Designing a minibinder against the major tail protein

Our target was the major tail protein, or possibly one domain of it, with this sequence: MAQLSWGKPTIEFGKCVNGATPSEWTKLGCDPVESSTKLTPTKGEKKEAKVEGGENEAVKYARNTYAFEFEIRAAKGREKPIKDSDGVVEGEYAFRLTPEDETCEGILIERSVVSVEESYDTAEGKKWKYTVDVLKPATGDQVKPYTPATPAE

The site combined strands, bearing target residues such as P41, Y61 and Y66, with loops, bearing L4, E105 and V143 among others.

We started from a 64-residue, two-helix minibinder that had no reliable pose on the target: MAPEESSEDRFLRFLIRFLQQLLAAGGPDPEEYQQLLEVLREMLEDNEENDRAEEEAARRAAAR

Predicted starting complex, target first:
């Protein structure tokens, strides 16, 4: 499965309010592990409606799905940016991602379900991997382009 | 007839343009980006097929 990686983007999040994006956004507070920030678009499966005799009456594709993920190195004194209970995050979250390359647009995810898992690497130590399963918001689509306001110099 | 491109399709076209720019600049993972480009193009084609199917269904319903 092909993935898009954003190097070291700025990641902001907030808990959804009534199926909408939050009024206040929280920065991740640390850089994600380099090249760990990935978007995985997945094609919807083909659906066929058949008539007697096995011929297709209609062909349609299921909704595309999107997953977003990133990793954070666990360090002494660092808390998880989003609290979980055994890897399960309660509630729904919105995310917006600003790429390091200021010439490209970022991503707005208005509604998602988050999970987190720990991993250990002898060379790199302990990490937290956040998986963001994108949901369709009440209005609009699962993903949107995001252009942050032009920063002051 | 008003253009009614979904925000998903606009986002997919943006990603395609973005990846093409990354490939032209000689990014570090050209094979992975090329694979993703193919997936994104297929997703747009599938969305168009769904739109056509919905238009046909609407015409049949209107003819009743």

Every structure and outcome here was computed, and none was measured experimentally. Each trial mutated the best binder so far, which I'll call the template.

Trial 1. With F to L at position 18, predicted affinity stayed put. This smaller hydrophobic side chain in helix 1 left the pose uncertain, and we kept the template.

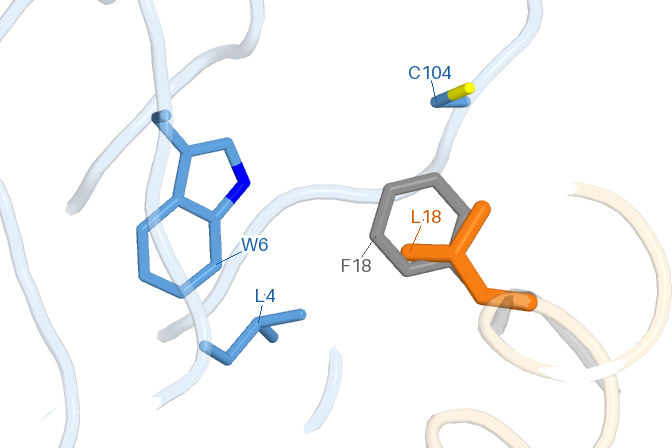
F to L at position 18 near target L4, W6 and C104, with the old side chain gray, the new one orange and target residues blue. The close-ups each come from a single predicted structure, whose polar contacts are dashed; the description keeps to bonds found in a majority of the models.

Trial 2. The variant with D to S at position 46 and E to F at position 54 performed on par with the template in the model. Helix 2 shed two negative charges without finding a dependable pose, so neither mutation was kept.

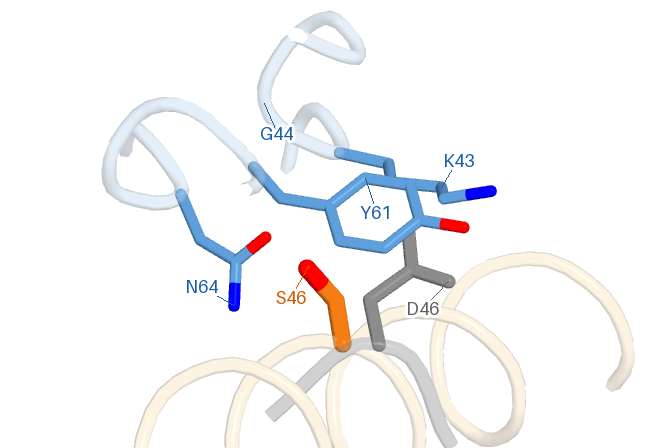
D to S at position 46, with target K43, Y61 and N64.

Trial 3. F to M at position 14, E to R at position 32 and E to D at position 42 produced equivalent predicted binding. Even with both helices altered, there were no trustworthy contacts to interpret, and the template stayed.

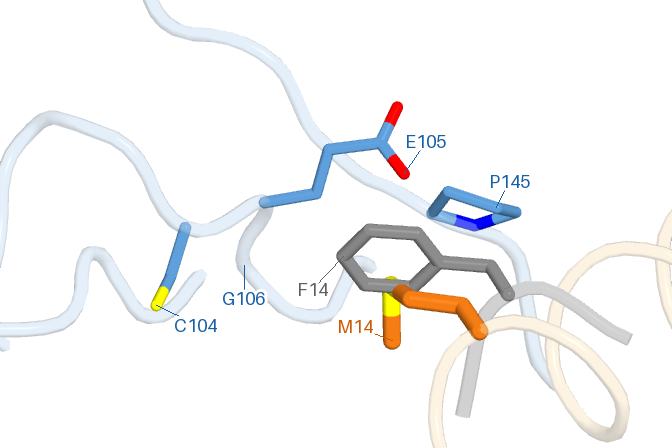
F to M at position 14, with target C104, E105 and P145.

Trial 4. For D to N at position 46, the modelled interface bound better. A pose emerged, with this helix 2 residue resting against target Y61. A neutral amide plausibly suited that aromatic ring better than a carboxylate. Neutral serine had not helped in trial 2, though it came with another mutation. This became the template.

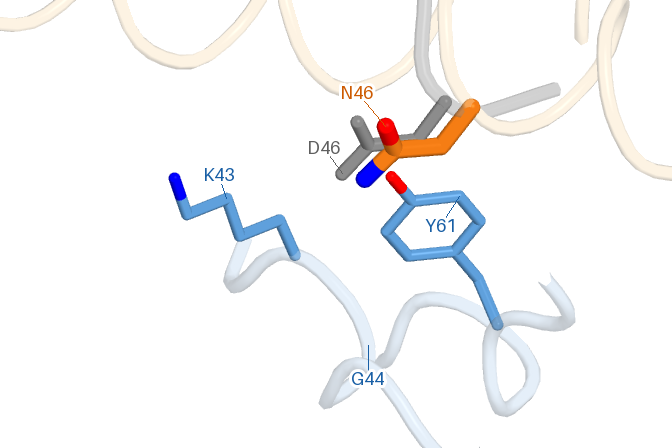
D to N at position 46, with target K43, G44 and Y61.

Trial 5. With A to H at position 25, V to L at position 39 and E to H at position 49, predicted affinity increased. In helix 2, binder V39 had only grazed target P41, whereas the longer leucine packed against P41 and K43. Binder H49 retained the glutamate's contact with target Y61 and added a hydrogen bond to the V59 backbone. Loop position 25 made no lasting contact before or after. Either helix mutation might explain the gain, and all three were carried forward.

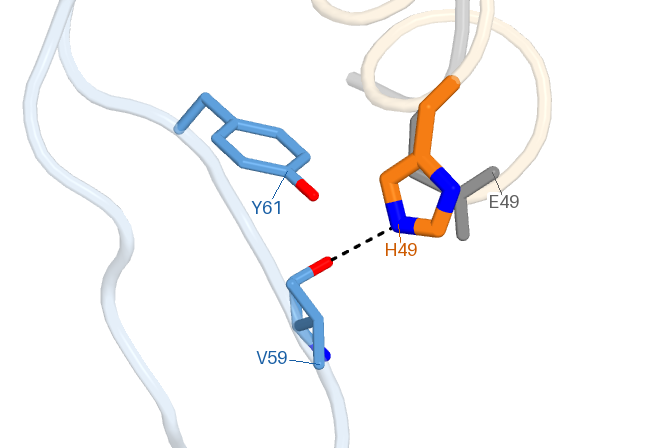
E to H at position 49, with target V59 and Y61.

Trial 6. The variant with F to T at position 11 and F to L at position 18 performed far better than the template in the model. Binder F11 had packed against target L39, I107, V143 and P145. The smaller, polar threonine lay against Y66 and V143 and hydrogen-bonded to the backbone of Q142 and V143. Binder L18 kept the contact with target L4 and added E105.

Elsewhere, binder E8 traded hydrogen bonds for a salt bridge with target R63, binder R17 paired with target E105, and binder L15 met target Y66 as binder M43 left it. Removing two bulky rings may have let helix 1 settle differently, but neither mutation was tested alone on this template. Both were adopted.

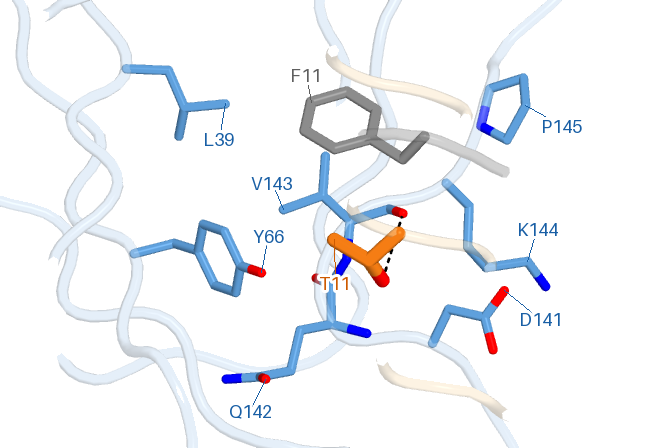
F to T at position 11, with target Y66, Q142 and V143.

Trial 7. F to L at position 14 produced equivalent predicted binding. The helix 1 ring had spanned target E105, I107, V143, K144 and P145, and leucine reached only the last three. Covering those was apparently enough, but F14 stayed.

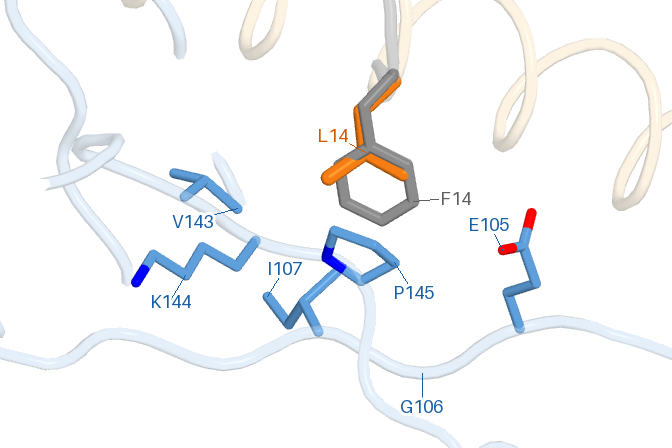
F to L at position 14, with target E105, I107, V143, K144 and P145.

Trial 8. For E to Y at position 8, L to P at position 18 and H to N at position 49, the modelled interface bound far worse. Tyrosine packed against target R63, K136 and Q142 but gave up the R63 salt bridge. Proline lost target L4 and E105, and may have distorted helix 1. Asparagine kept target Y61 but lost the V59 backbone bond. Any of these could have contributed, and all were discarded.

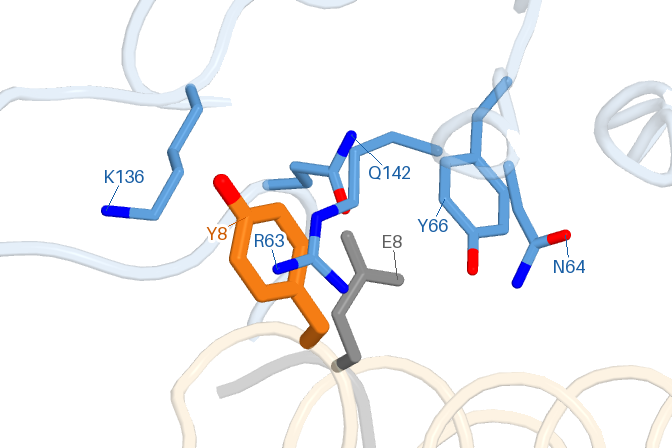
E to Y at position 8, with target R63, K136 and Q142.

Trial 9. With L to M at position 19, L to K at position 40 and E to L at position 54, predicted affinity fell sharply. Methionine met target L4 more fully than leucine had. In helix 2, however, lysine lost the hydrophobic contact with target P41, and L54 could not keep the salt bridge to target K60. Those losses probably outweighed the added packing, and the template stood.

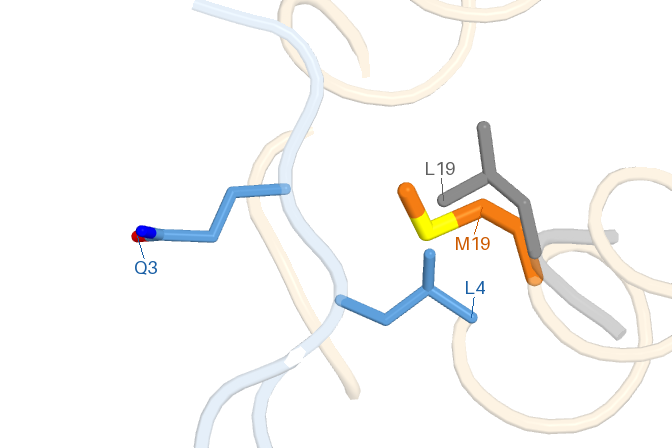
L to M at position 19, with target Q3 and L4.

Trial 10. The variant with L to I at position 39, E to H at position 42 and N to Q at position 50 performed far worse than the template in the model. Isoleucine left target P41 and only brushed A2, while histidine lost the salt bridge to target K43. The longer glutamine kept target K60 but lost Y61, including its backbone hydrogen bond. Binder T11 also lost its backbone bonds to the target, suggesting that the disturbance spread beyond helix 2. We kept none of them.

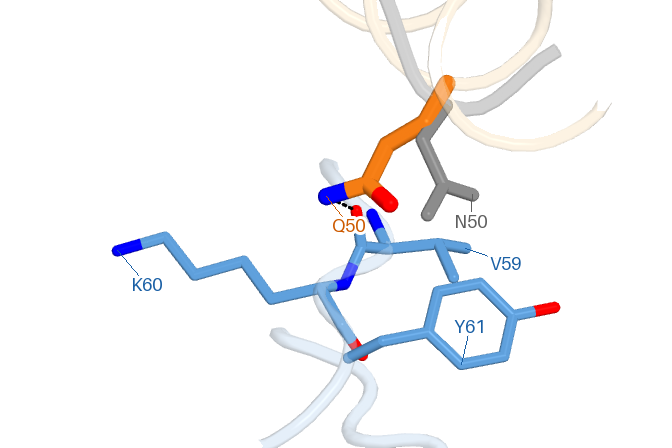
N to Q at position 50, with target V59, K60 and Y61 and the old binder laid onto the new pose.

Trial 11. D to S at position 9, L to M at position 22 and E to D at position 54 produced equivalent predicted binding. Position 9 stayed clear of the target. In helix 1, methionine kept target W6 but lost L4 and C104. Aspartate preserved the salt bridge to target K60, suggesting that charge mattered more than length there. The template was unchanged.

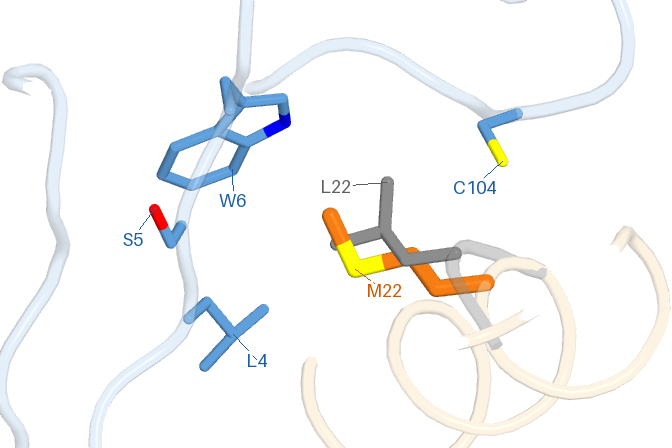
L to M at position 22, with target L4, W6 and C104.

Trial 12. For D to G at position 29, the modelled interface bound no differently. Neither residue engaged the target from this loop, and D29 remained.

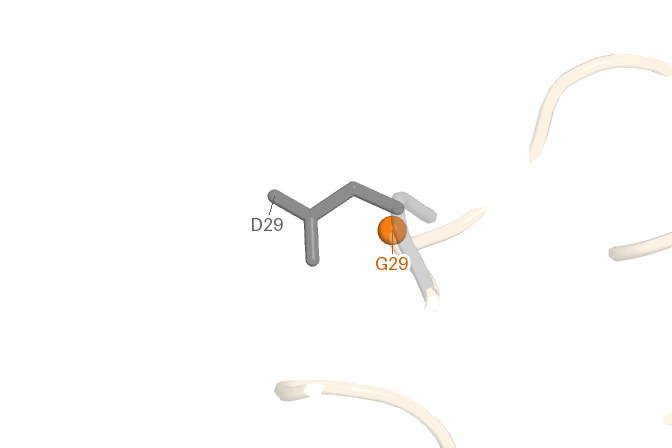
D to G at position 29, with no target residue close enough to draw.

Trial 13. With S to D at position 7, predicted affinity held steady. The helix 1 serine had hydrogen-bonded to target K136, D141 and the G140 backbone. Aspartate formed a salt bridge with K136 but sat near the negative D141, so attraction and repulsion may have cancelled. We kept serine.

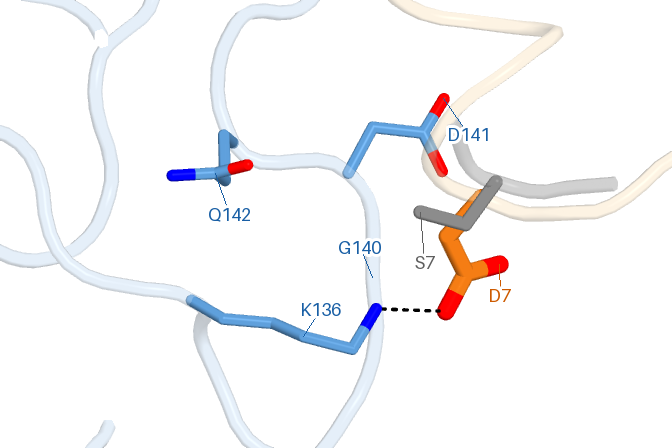
S to D at position 7, with target K136, G140 and D141.

Trial 14. The variant with L to D at position 15 and L to F at position 19 performed far worse than the template in the model. Binder L15 had packed against target L39 and Y66, whereas aspartate offered only a hydrogen bond to Y66. Position 19 went from skimming target L4 to lying on P41, and binder T11 lost its backbone bonds to the target. A charge in a hydrophobic patch was a likely cost, although the bulky ring may have contributed. Both were dropped.

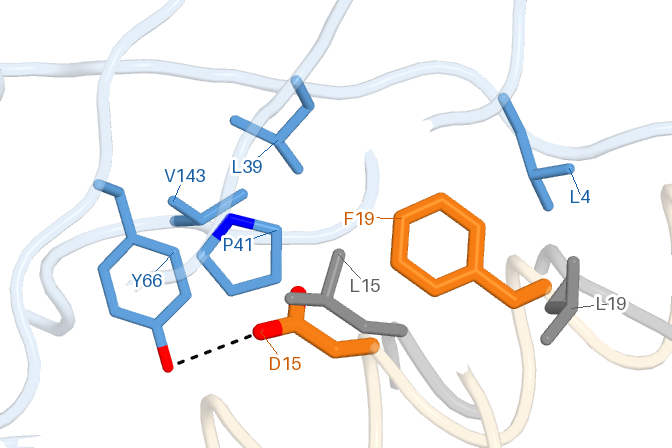
L to D at position 15 and L to F at position 19, with target L4, L39, P41 and Y66.

Trial 15. L to M at position 22, L to I at position 36 and E to R at position 45 produced tighter predicted binding. Methionine again kept only target W6. In helix 2, isoleucine retained target A2 and Q3 but lost L4 and P41, and position 45 made no persistent contact either way. Binder E42 and H49 gained packing against target K43 and V59, respectively. These contacts did not clearly explain the improvement, but the variant became the template.

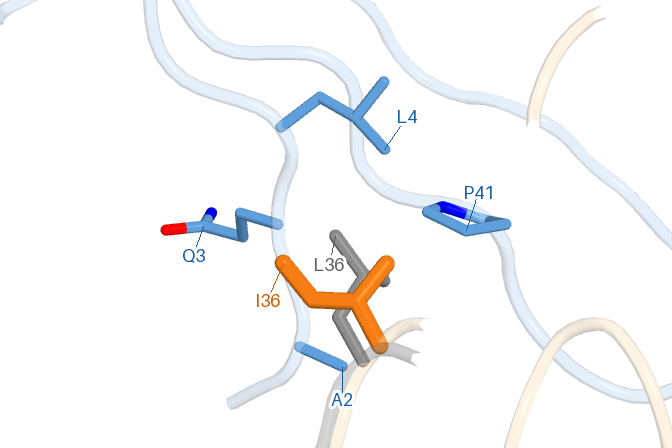
L to I at position 36, with target A2, Q3, L4 and P41.

Trial 16. For P to V at position 3, G to S at position 27 and Y to A at position 33, the modelled interface bound no differently. These positions, two in loops and one in helix 2, stayed off the target before and after, and the template remained.

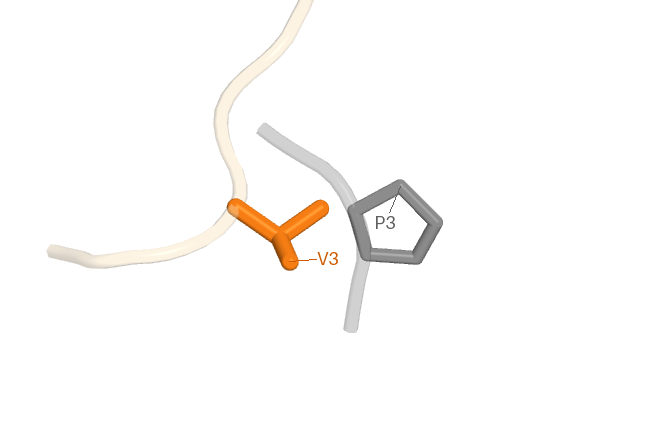
P to V at position 3, with no target residue close enough to draw.

The best design came from trial 15, with a confidently modelled interface and far better predicted binding than the start: MAPEESSEDRTLRFLIRLLQQMLAHGGPDPEEYQQILELLREMLRNNEHNDRAEEEAARRAAAR

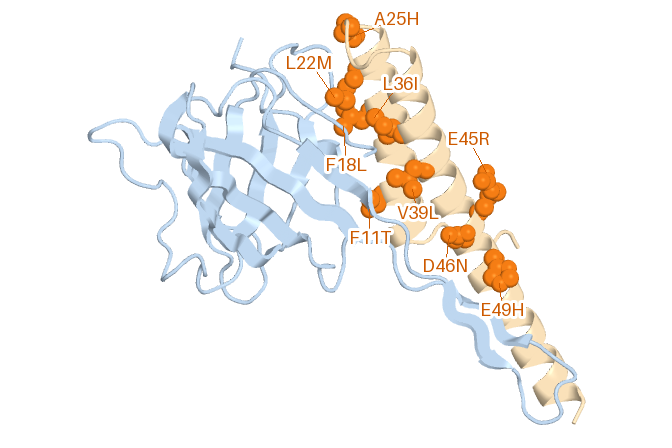
The final complex, with the target pale blue, the binder pale orange and side chains that differ from the start as orange spheres.

So what did this target want? Along helix 1, the predictions favored a small hydrogen-bonding residue at binder position 11, facing the target's Q142 and V143 backbone. Hydrophobic residues accompanied it: F or L at 14 over target V143 and P145, leucine at 15 on Y66, leucine at 18 on L4, and L or M at 22 on W6. Binder E8 and R17 complemented target R63 and E105.

Along helix 2, they favored leucines at 39 and 40 against target P41, and N46, H49 and N50 around target Y61, the last two bonding to the target's backbone. Acidic residues at 42 and 54 paired with target K43 and K60.

The predictions argued against charges at hydrophobic positions 15 and 40, proline within helix 1, and giving up salt bridges or backbone hydrogen bonds. Those warnings came from combined mutations, so the individual culprits remained uncertain.